The target is a hemerythrin-like domain-containing protein from Rhodospirillales.

Target sequence: MNILWLPSFETGIADIDDDHRELVESVQEIEKNLAAGDIKKCSDLFHQFIEQAAHHFEKEEAFLDSIDFPRLQFHSAVHMRLLEMGKEALKIIETNLDQEAAKKCLEEMIYFLLEDVIKADAEFKSYAQKKGIF

Starting nanobody, numbered sequentially along the chain: EVQLQASGGGFVQPGGSLRLSCAASGAIFNIEYQGWFRQAPGKEREFVSAIRDGRRIMHYYADSVKGRFTISRDNSKNTVYLQMNSLRAEDTATYYCAWVVKTSSGDYYDYWGQGTQVTVSS

Predicted structure:
Amino acid sequence: MNILWLPSFETGIADIDDDHRELVESVQEIEKNLAAGDIKKCSDLFHQFIEQAAHHFEKEEAFLDSIDFPRLQFHSAVHMRLLEMGKEALKIIETNLDQEAAKKCLEEMIYFLLEDVIKADAEFKSYAQKKGIF
Amino acid sequence: EVQLQASGGGFVQPGGSLRLSCAASGAIFNIEYQGWFRQAPGKEREFVSAIRDGRRIMHYYADSVKGRFTISRDNSKNTVYLQMNSLRAEDTATYYCAWVVKTSSGDYYDYWGQGTQVTVSS
């Protein structure tokens, strides 16, 4: 998995876009250390990534609330589940000596966490544009 | 015009079970979410459960209902279900189903059913 920042990921909201860029950069650092076989470093980085994602989700949800986004509760439920899955994966990685299994687990969890970036762009960007909010 | 019909509510004692159904009157395409909300008197409407289609089909639950409620669907009947077990007085509310679709123009549209009353009382 090679994650690149694309202009289509931008929401137009600087604080949210900065968080999204930081999350993508964190994933790139995890991928670098995974290729180098340093699973312990990947585990530490993934722990930090989960904390970054949780903070980002709080900011994103506060923004969505401020614009009366009609599907905020669905969005929040997705965020909560993604964080739960990430924490479960971290426990598995921390107790697993099998490098290949840890790699697959990290790749799956990174994909699930990044899915929100793409979905959030499509859904609330469309809503904000229709309401004249940038 | 497609409409959602929620049914299966009723009166039940604490610890009991009910099964809610939400049926669509016709085909709905490009569904993003299918879910349940509830509203108790004097409270805001709150999320209960949802199915999200994506890379995988995912199921979501509010913390207050995890382990007691199960969402499911039958695509052949255009119907979503909520199995509610171990019911408590706090579960008393009008339950609404909602389906969210993405239109061909990229916009999002909500279908809402009329509510079905669930009353849990001894």
């Amino acid at each position: 998995m090679n994650i690149l920042w694309l202009p289509s990921f931008e929401t137009g909201i600087a604080d949210i876009d900065d968080d999204h860029r930081e999350l993508v950069e964190s994933v790139q650092e995890i991928e670098k250390n995974l290729a180098a076989g340093d699973i312990k470093k990947c585990s530490d980085l993934f722990h930090q990534f989960i904390e970054q994602a949780a903070h980002h989700f709080e900011k994103e949800e506060a923004f969505l609330d401020s614009i009366d986004f009609p599907r905020l509760q669905f969005h929040s439920a997705v965020h909560m589940r993604l964080l739960e899955m990430g924490k479960e994966a971290l426990k598995i990685i921390e107790t697993n000596l099998d490098q290949e299994a840890a790699k697959k687990c990290l790749e799956e969890m990174i994909y699930f966490l990044l899915e929100d970036v793409i979905k959030a762009d499509a859904e609330f960007k469309s809503y904000a544009q229709k309401k004249g909010i940038f | 015009e497609v409409q959602l019909q929620a049914s299966g509510g009723g009166f039940v004692q604490p610890g009991g079970s009910l099964r809610l159904s939400c049926a669509a009157s016709g085909a709905i395409f490009n569904i993003e979410y299918q879910g349940w909300f509830r509203q108790a008197p004097g409270k805001e409407r709150e999320f209960v459960s949802a199915i999200r289609d994506g890379r995988r089909i995912m199921h979501y639950y509010a913390d207050s209902v995890k382990g007691r409620f199960t969402i499911s669907r039958d695509n052949s009947k255009n119907t979503v279900y909520l199995q509610m077990n171990s019911l408590r007085a706090e579960d008393t509310a009008t339950y609404y189903c909602a389906w969210v679709v993405k239109t061909s123009s990229g916009d999002y549209y909500d279908y809402w059913g009329q509510g079905t009353q669930v009353t849990v009382s001894s």

Every structure and every effect on binding here comes from computation rather than experiment.

## Trial 1

R55M and Y108W on the binder leave predicted binding about level with the starting design. In CDR2, Met55 gives up the arginine's salt bridge to target Glu108, but stays against target Tyr111, adds packing on Leu114 and makes a backbone hydrogen bond to Glu115. In CDR3, Trp108 covers target Ala122 and Glu123 just as the tyrosine does. The exchanges may simply balance, and neither is kept.

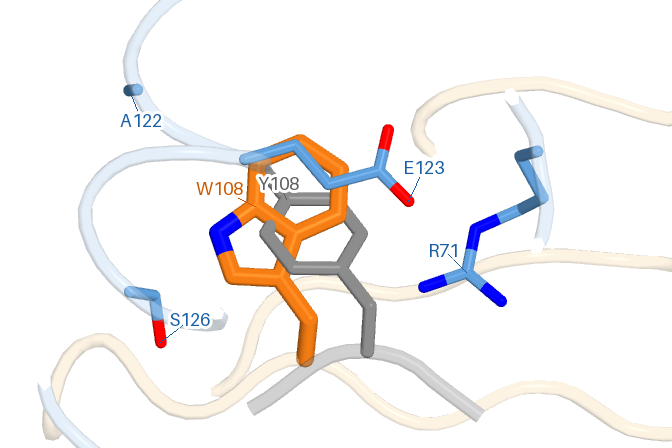
Y108W near target Arg71, Ala122, Glu123 and Ser126, with the old side chain in gray, the new one in orange and target residues in blue. Throughout, dashed lines are the polar contacts of just the one model drawn; a bond that most other predictions lack is treated as absent in the text.

## Trial 2

When G54R and Y108K are introduced into the running best, predicted binding is greatly weakened. Binder Gly54 in CDR2 has no steady contact to lose, while binder Tyr108 rests on target Ala122 and Glu123. The variant cannot be placed reliably, so there are no new contacts to explain the drop. Both mutations are discarded.

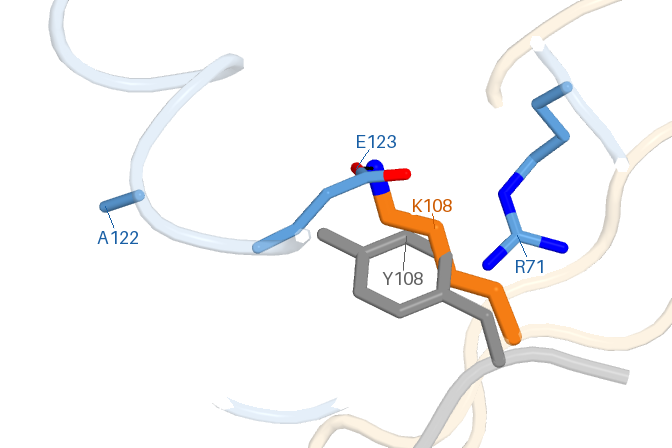
Y108K beside target Arg71, Ala122 and Glu123.

## Trial 3

With F29S, E32W and Y33I, all in CDR1, the binder likely ranks above the running best. Binder Glu32 forms a salt bridge with target Lys119, whereas Trp32 lies against target Phe74, His75 and Ala120. Ile33 keeps the tyrosine's contact with Phe74, and position 29 has no steady contact either way. Elsewhere, binder Arg52 settles against target Asp116, and binder Phe47 loses a backbone hydrogen bond to target Gln73.

Burying a broad ring plausibly pays better than an ion pair competing with water, though the three mutations are not separated. All are carried into the new running best.

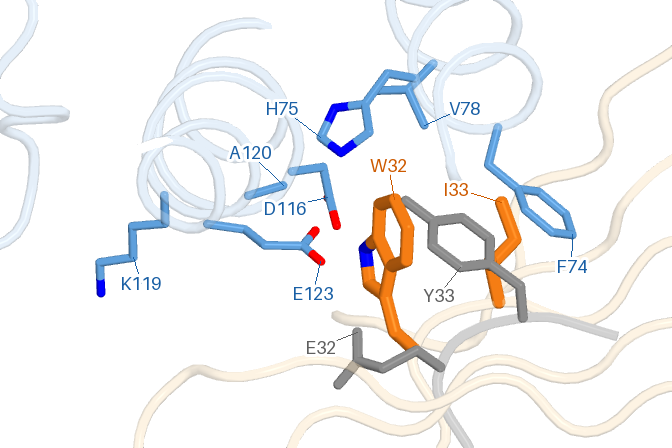
E32W and Y33I among target Phe74, His75, Lys119 and Ala120.

## Trial 4

R56N and D110K are predicted to lower affinity sharply. Binder Arg56 in CDR2 pairs with target Glu108, though it also sits near the like-charged Arg81. Binder Asp110 in CDR3 packs and forms a salt bridge with target Arg71. No dependable pose emerges, but the mutations remove both ion pairs, and lysine would be expected to repel Arg71. Neither is kept.

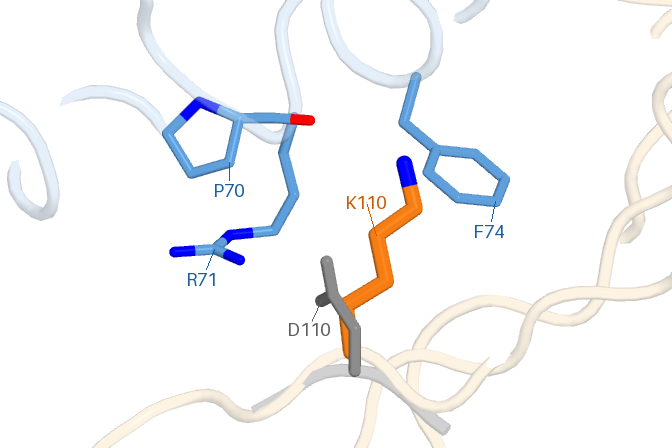
D110K laid onto the earlier design's pose, near target Pro70, Arg71 and Phe74.

## Trial 5

With G35S, M58R and V100I, the binder is expected to bind far less tightly. Binder Gly35 only grazes target Phe74, binder Met58 lies on target Arg81 and Phe112, and binder Val100 sits against target Arg71 and Phe74. The variant's placement is uncertain. Added bulk around Phe74 or a positive charge beside Arg81 could be responsible, and all three mutations are dropped.

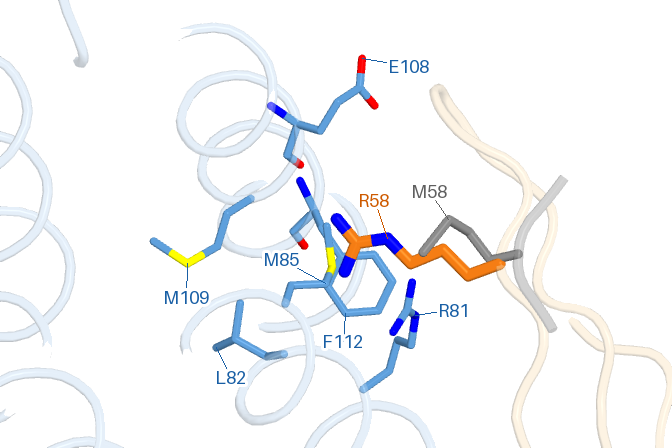
M58R laid onto the earlier design's pose, near target Arg81, Met85 and Phe112.

## Trial 6

Following W32I, I33L and R56F, the target is predicted to be bound much worse than by the running best. The binder loses the ring spanning target Phe74, His75 and Ala120, reshapes its neighbour on Phe74, and gives up the charge that pairs with target Glu108. With no trustworthy pose, the blame cannot be divided, but nonpolar replacements alone do not appear sufficient. The running best stands.

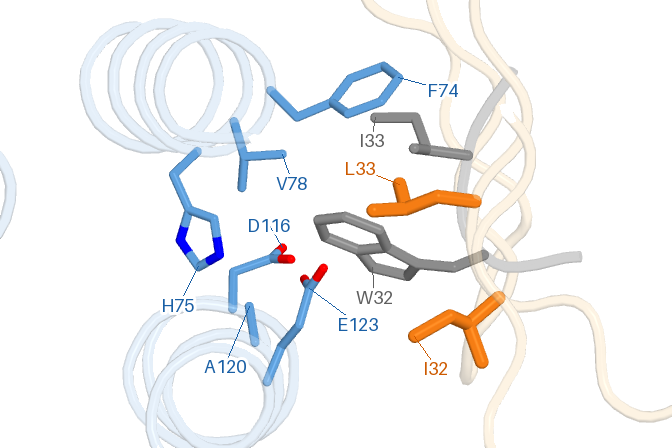
W32I and I33L near target Phe74, His75 and Ala120.

## Trial 7

R55K, Y108Q and D110S send predicted binding far below the running best. Beforehand, binder Arg55 packs on target Tyr111, binder Tyr108 on target Glu123, and binder Asp110 pairs with target Arg71. The new contacts are unresolved. Lysine keeps the charge but lacks arginine's flat group for lying on a ring, and serine cannot form a salt bridge, so either could contribute. None is kept.

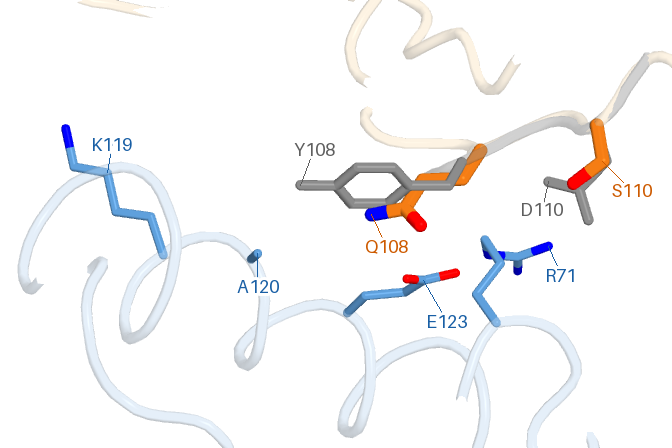
Y108Q and D110S laid onto the earlier design's pose, near target Arg71 and Glu123.

## Trial 8

When W32E, R52Q and Y108F are introduced, predicted binding is essentially unchanged. Binder Glu32 regains its salt bridge to target Lys119 in place of the tryptophan's packing. In CDR2, Gln52 loses the arginine's bridge to target Asp116 and only brushes target Val78. Binder Phe108 still packs on target Glu123, so that contact needs no hydroxyl. A level result could conceal opposing effects, and the running best stays as it is.

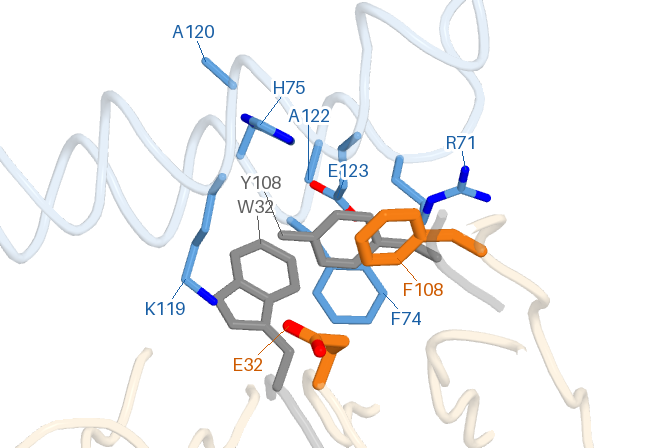
W32E and Y108F near target Phe74, His75, Lys119 and Glu123.

## Trial 9

With I33V and D107S, the binder likely ranks far below the running best. Binder Ile33 packs on target Phe74, while binder Asp107 in CDR3 makes a hydrogen bond to target Ser126 and a salt bridge to Lys130. The variant has no reliable pose. Valine offers less surface and serine has no charge, so these modest trims may loosen two separate anchors. Both are dropped.

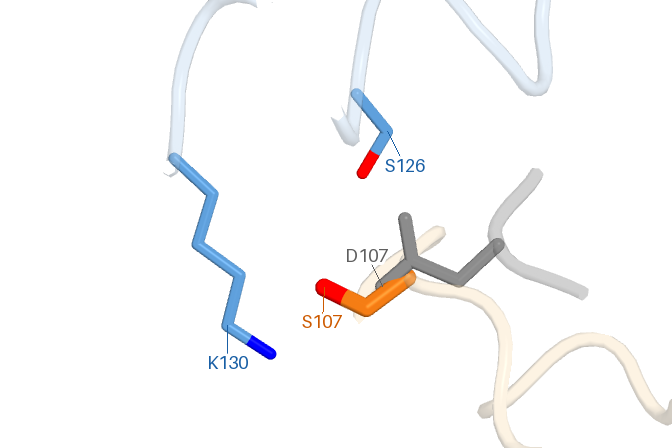
D107S beside target Ser126 and Lys130.

## Trial 10

R55L, A98G and Y108K cut the modelled affinity substantially. They replace the binder's arginine on target Tyr111, a CDR3 alanine just within reach of target Phe74, and the tyrosine on target Glu123. Glycine might make the base of the loop floppier, but no pose is credible enough to point to a cause. None is carried forward.

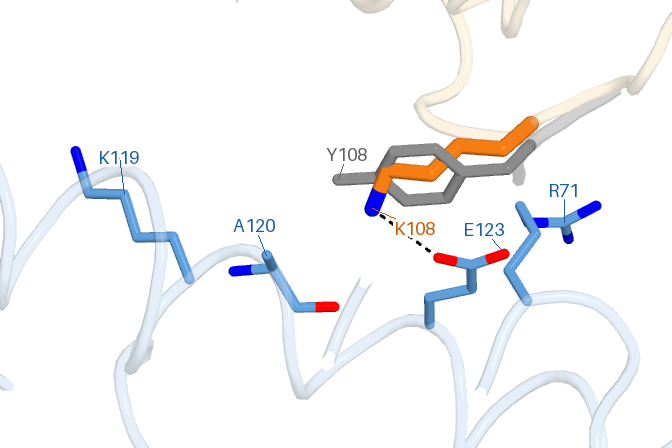
Y108K near target Arg71, Lys119, Ala120 and Glu123.

## Trial 11

With M58Y and D107Q, the binder is expected to bind much less tightly. Binder Met58 lies against target Arg81 and Phe112, where a rigid ring may fit less well than a flexible chain. Binder Gln107 could still hydrogen-bond, but cannot match the aspartate's charge pairing with target Lys130. These are inferences from the old contacts, since the variant's position is unclear. Both are discarded.

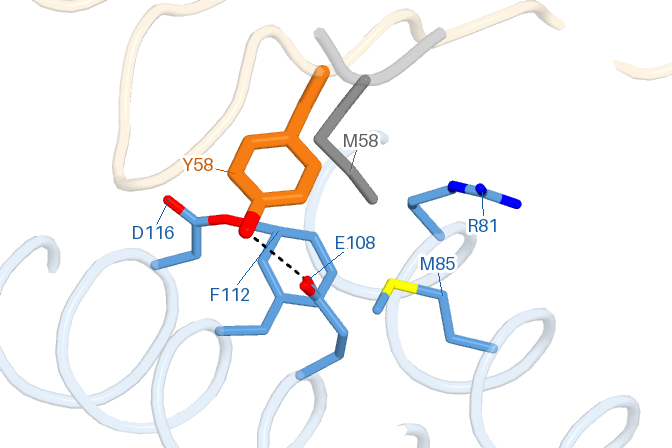
M58Y near target Arg81, Met85 and Phe112.

## Trial 12

Following R52Y, Y108W and D110N, the model has the target bound far worse than by the running best. Binder Arg52 and Asp110 can no longer form their salt bridges to target Asp116 and Arg71, and the ring facing target Glu123 grows. No convincing pose results. Trp108 is tolerated in trial 1, on a different background, which tentatively points to the other two mutations. None is kept.

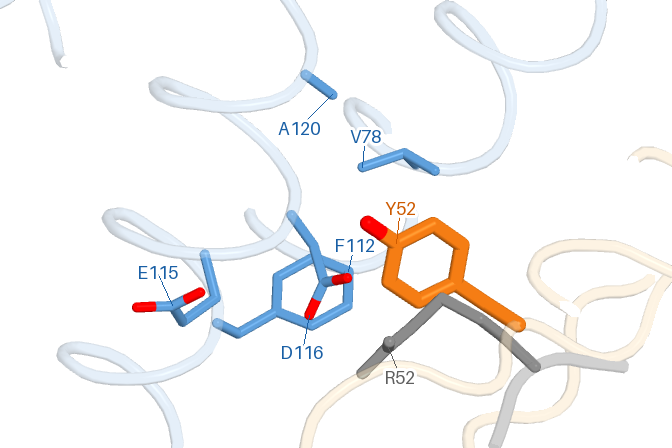
R52Y laid onto the earlier design's pose, near target Val78, Phe112 and Asp116.

## Trial 13

Q34I, G35Y and D107W on the binder bring a steep fall in predicted binding. Binder Gln34 and Gly35 in CDR1 are only in light contact with target Phe74, but that need not mean there is room for a tyrosine. Binder Trp107 also removes the acid that engages target Ser126 and Lys130. The variant cannot be positioned with confidence, and all three mutations are dropped.

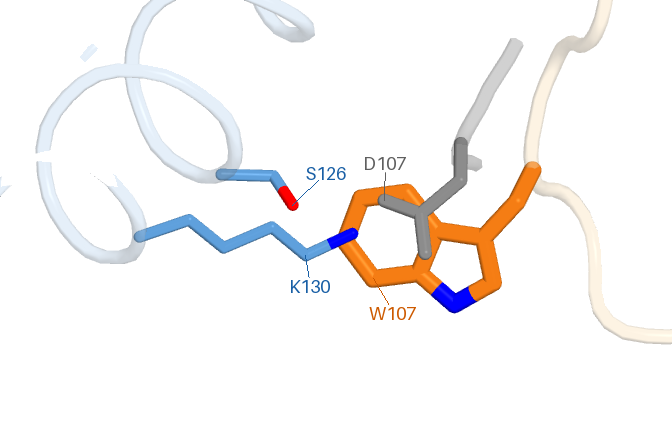
D107W laid onto the earlier design's pose, beside target Ser126 and Lys130.

## Trial 14

When G54R and Y108K are introduced into the current running best, predicted binding improves. Where glycine makes no steady contact, binder Arg54 packs on target Tyr111 and Phe112 and forms salt bridges to Glu115 and Asp116. Binder Lys108 keeps the packing on target Glu123, adds a salt bridge to it and also lies against target Arg71. Binder Trp32 and Arg52 lose their packing on target Ala120 and Asp116, respectively.

Both new positive charges find acidic partners, which plausibly explains the gain, and both are kept. The same pair fares badly in trial 2, so its effect apparently depends on the CDR1 mutations made since, though the contacts do not show why.

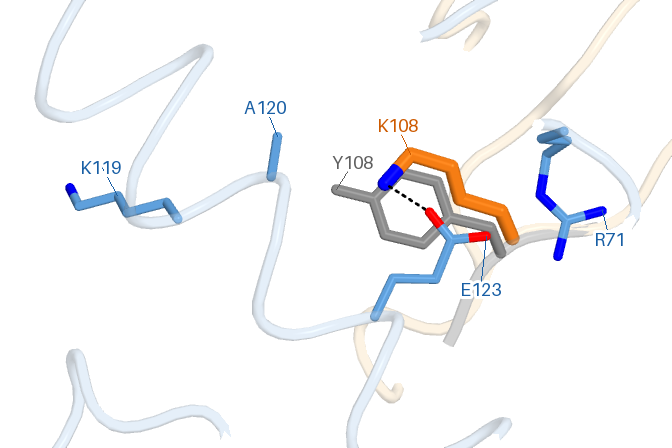
Y108K near target Arg71, Lys119, Ala120 and Glu123.

## Trial 15

With R52N, K108Y and D110T, the binder likely ranks far below the running best. Each mutation removes a salt bridge: binder Arg52 to target Asp116, binder Lys108 to target Glu123, and binder Asp110 to target Arg71. No reliable pose is found. All four variants that replace Asp110 drop steeply, which suggests this acid matters, although it is never changed alone. The running best stands.

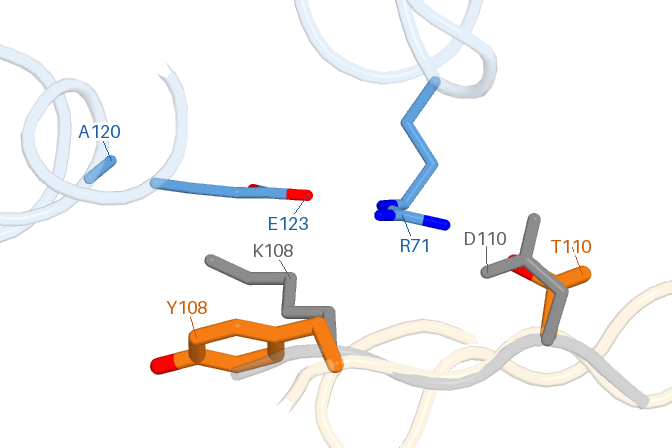
K108Y and D110T laid onto the earlier design's pose, near target Arg71 and Glu123.

## Trial 16

Per the model, R52Q on its own probably boosts affinity. Binder Gln52 gives up the salt bridge to target Asp116 and makes only glancing contact with target Val78. Binder Arg54 still pairs with Asp116 and now packs on target Leu82, while losing Phe112 and Glu115. Binder Trp32 firms up against target His75, and binder Met58 leaves Phe112.

With Arg54 serving Asp116, a second arginine nearby may be redundant or repulsive. That would fit the level result in trial 8, where Arg54 is absent, though other mutations cloud the comparison. R52Q is kept.

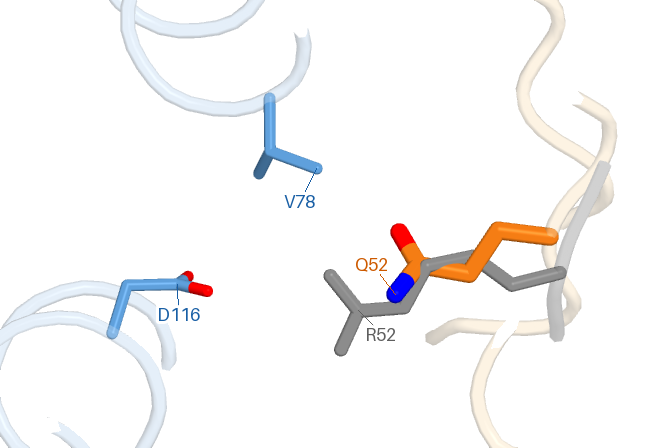
R52Q near target Val78 and Asp116.

## The final design

The best design overall carries F29S, E32W, Y33I, R52Q, G54R and Y108K. It has a confidently modelled interface and is predicted to bind far better than the starting nanobody.

Final sequence: EVQLQASGGGFVQPGGSLRLSCAASGAISNIWIQGWFRQAPGKEREFVSAIQDRRRIMHYYADSVKGRFTISRDNSKNTVYLQMNSLRAEDTATYYCAWVVKTSSGDKYDYWGQGTQVTVSS

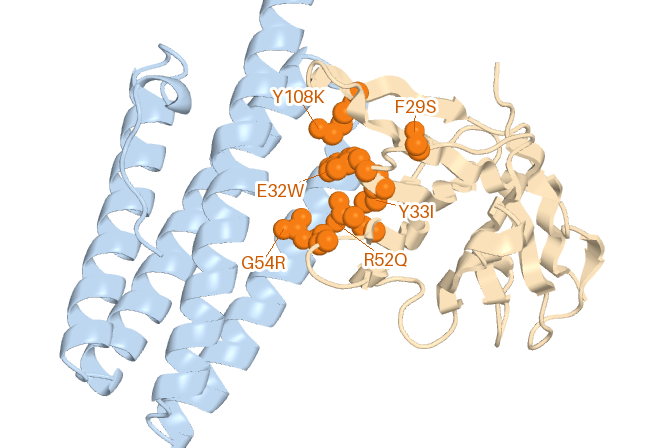
The whole final complex, with the target in pale blue, the binder in pale orange and the side chains that differ from the start as orange spheres.

The predictions favor a nonpolar enclosure around target Phe74, supplied by binder Trp32, Ile33, Phe37, Phe47, Ala50, Ala98 and Val100. The framework contributes directly: binder Arg45 and Phe47 make backbone hydrogen bonds to target Gln73, and binder Tyr60 covers target Ala77, Val78 and Arg81. The flexible binder Met58 rests on target Met85.

Around that core, they favor matched charges. Basic binder residues 54, 55, 66 and 108 meet target Asp116, Glu108, Glu84 and Glu123, respectively, and acidic binder residues 107 and 110 meet target Lys130 and Arg71. Once Arg54 is present, neutral glutamine is preferred to arginine at binder position 52, the only preference isolated by a single mutation.

The predictions argue against removing either of those CDR3 acids, enlarging binder Gly35, replacing binder Arg56 or Met58, or swapping binder Ile33 for leucine or valine. These warnings come from combined mutations without reliable poses, so each is tentative. They also favor judging a mutation in context, since the same pair can hurt one design and help another.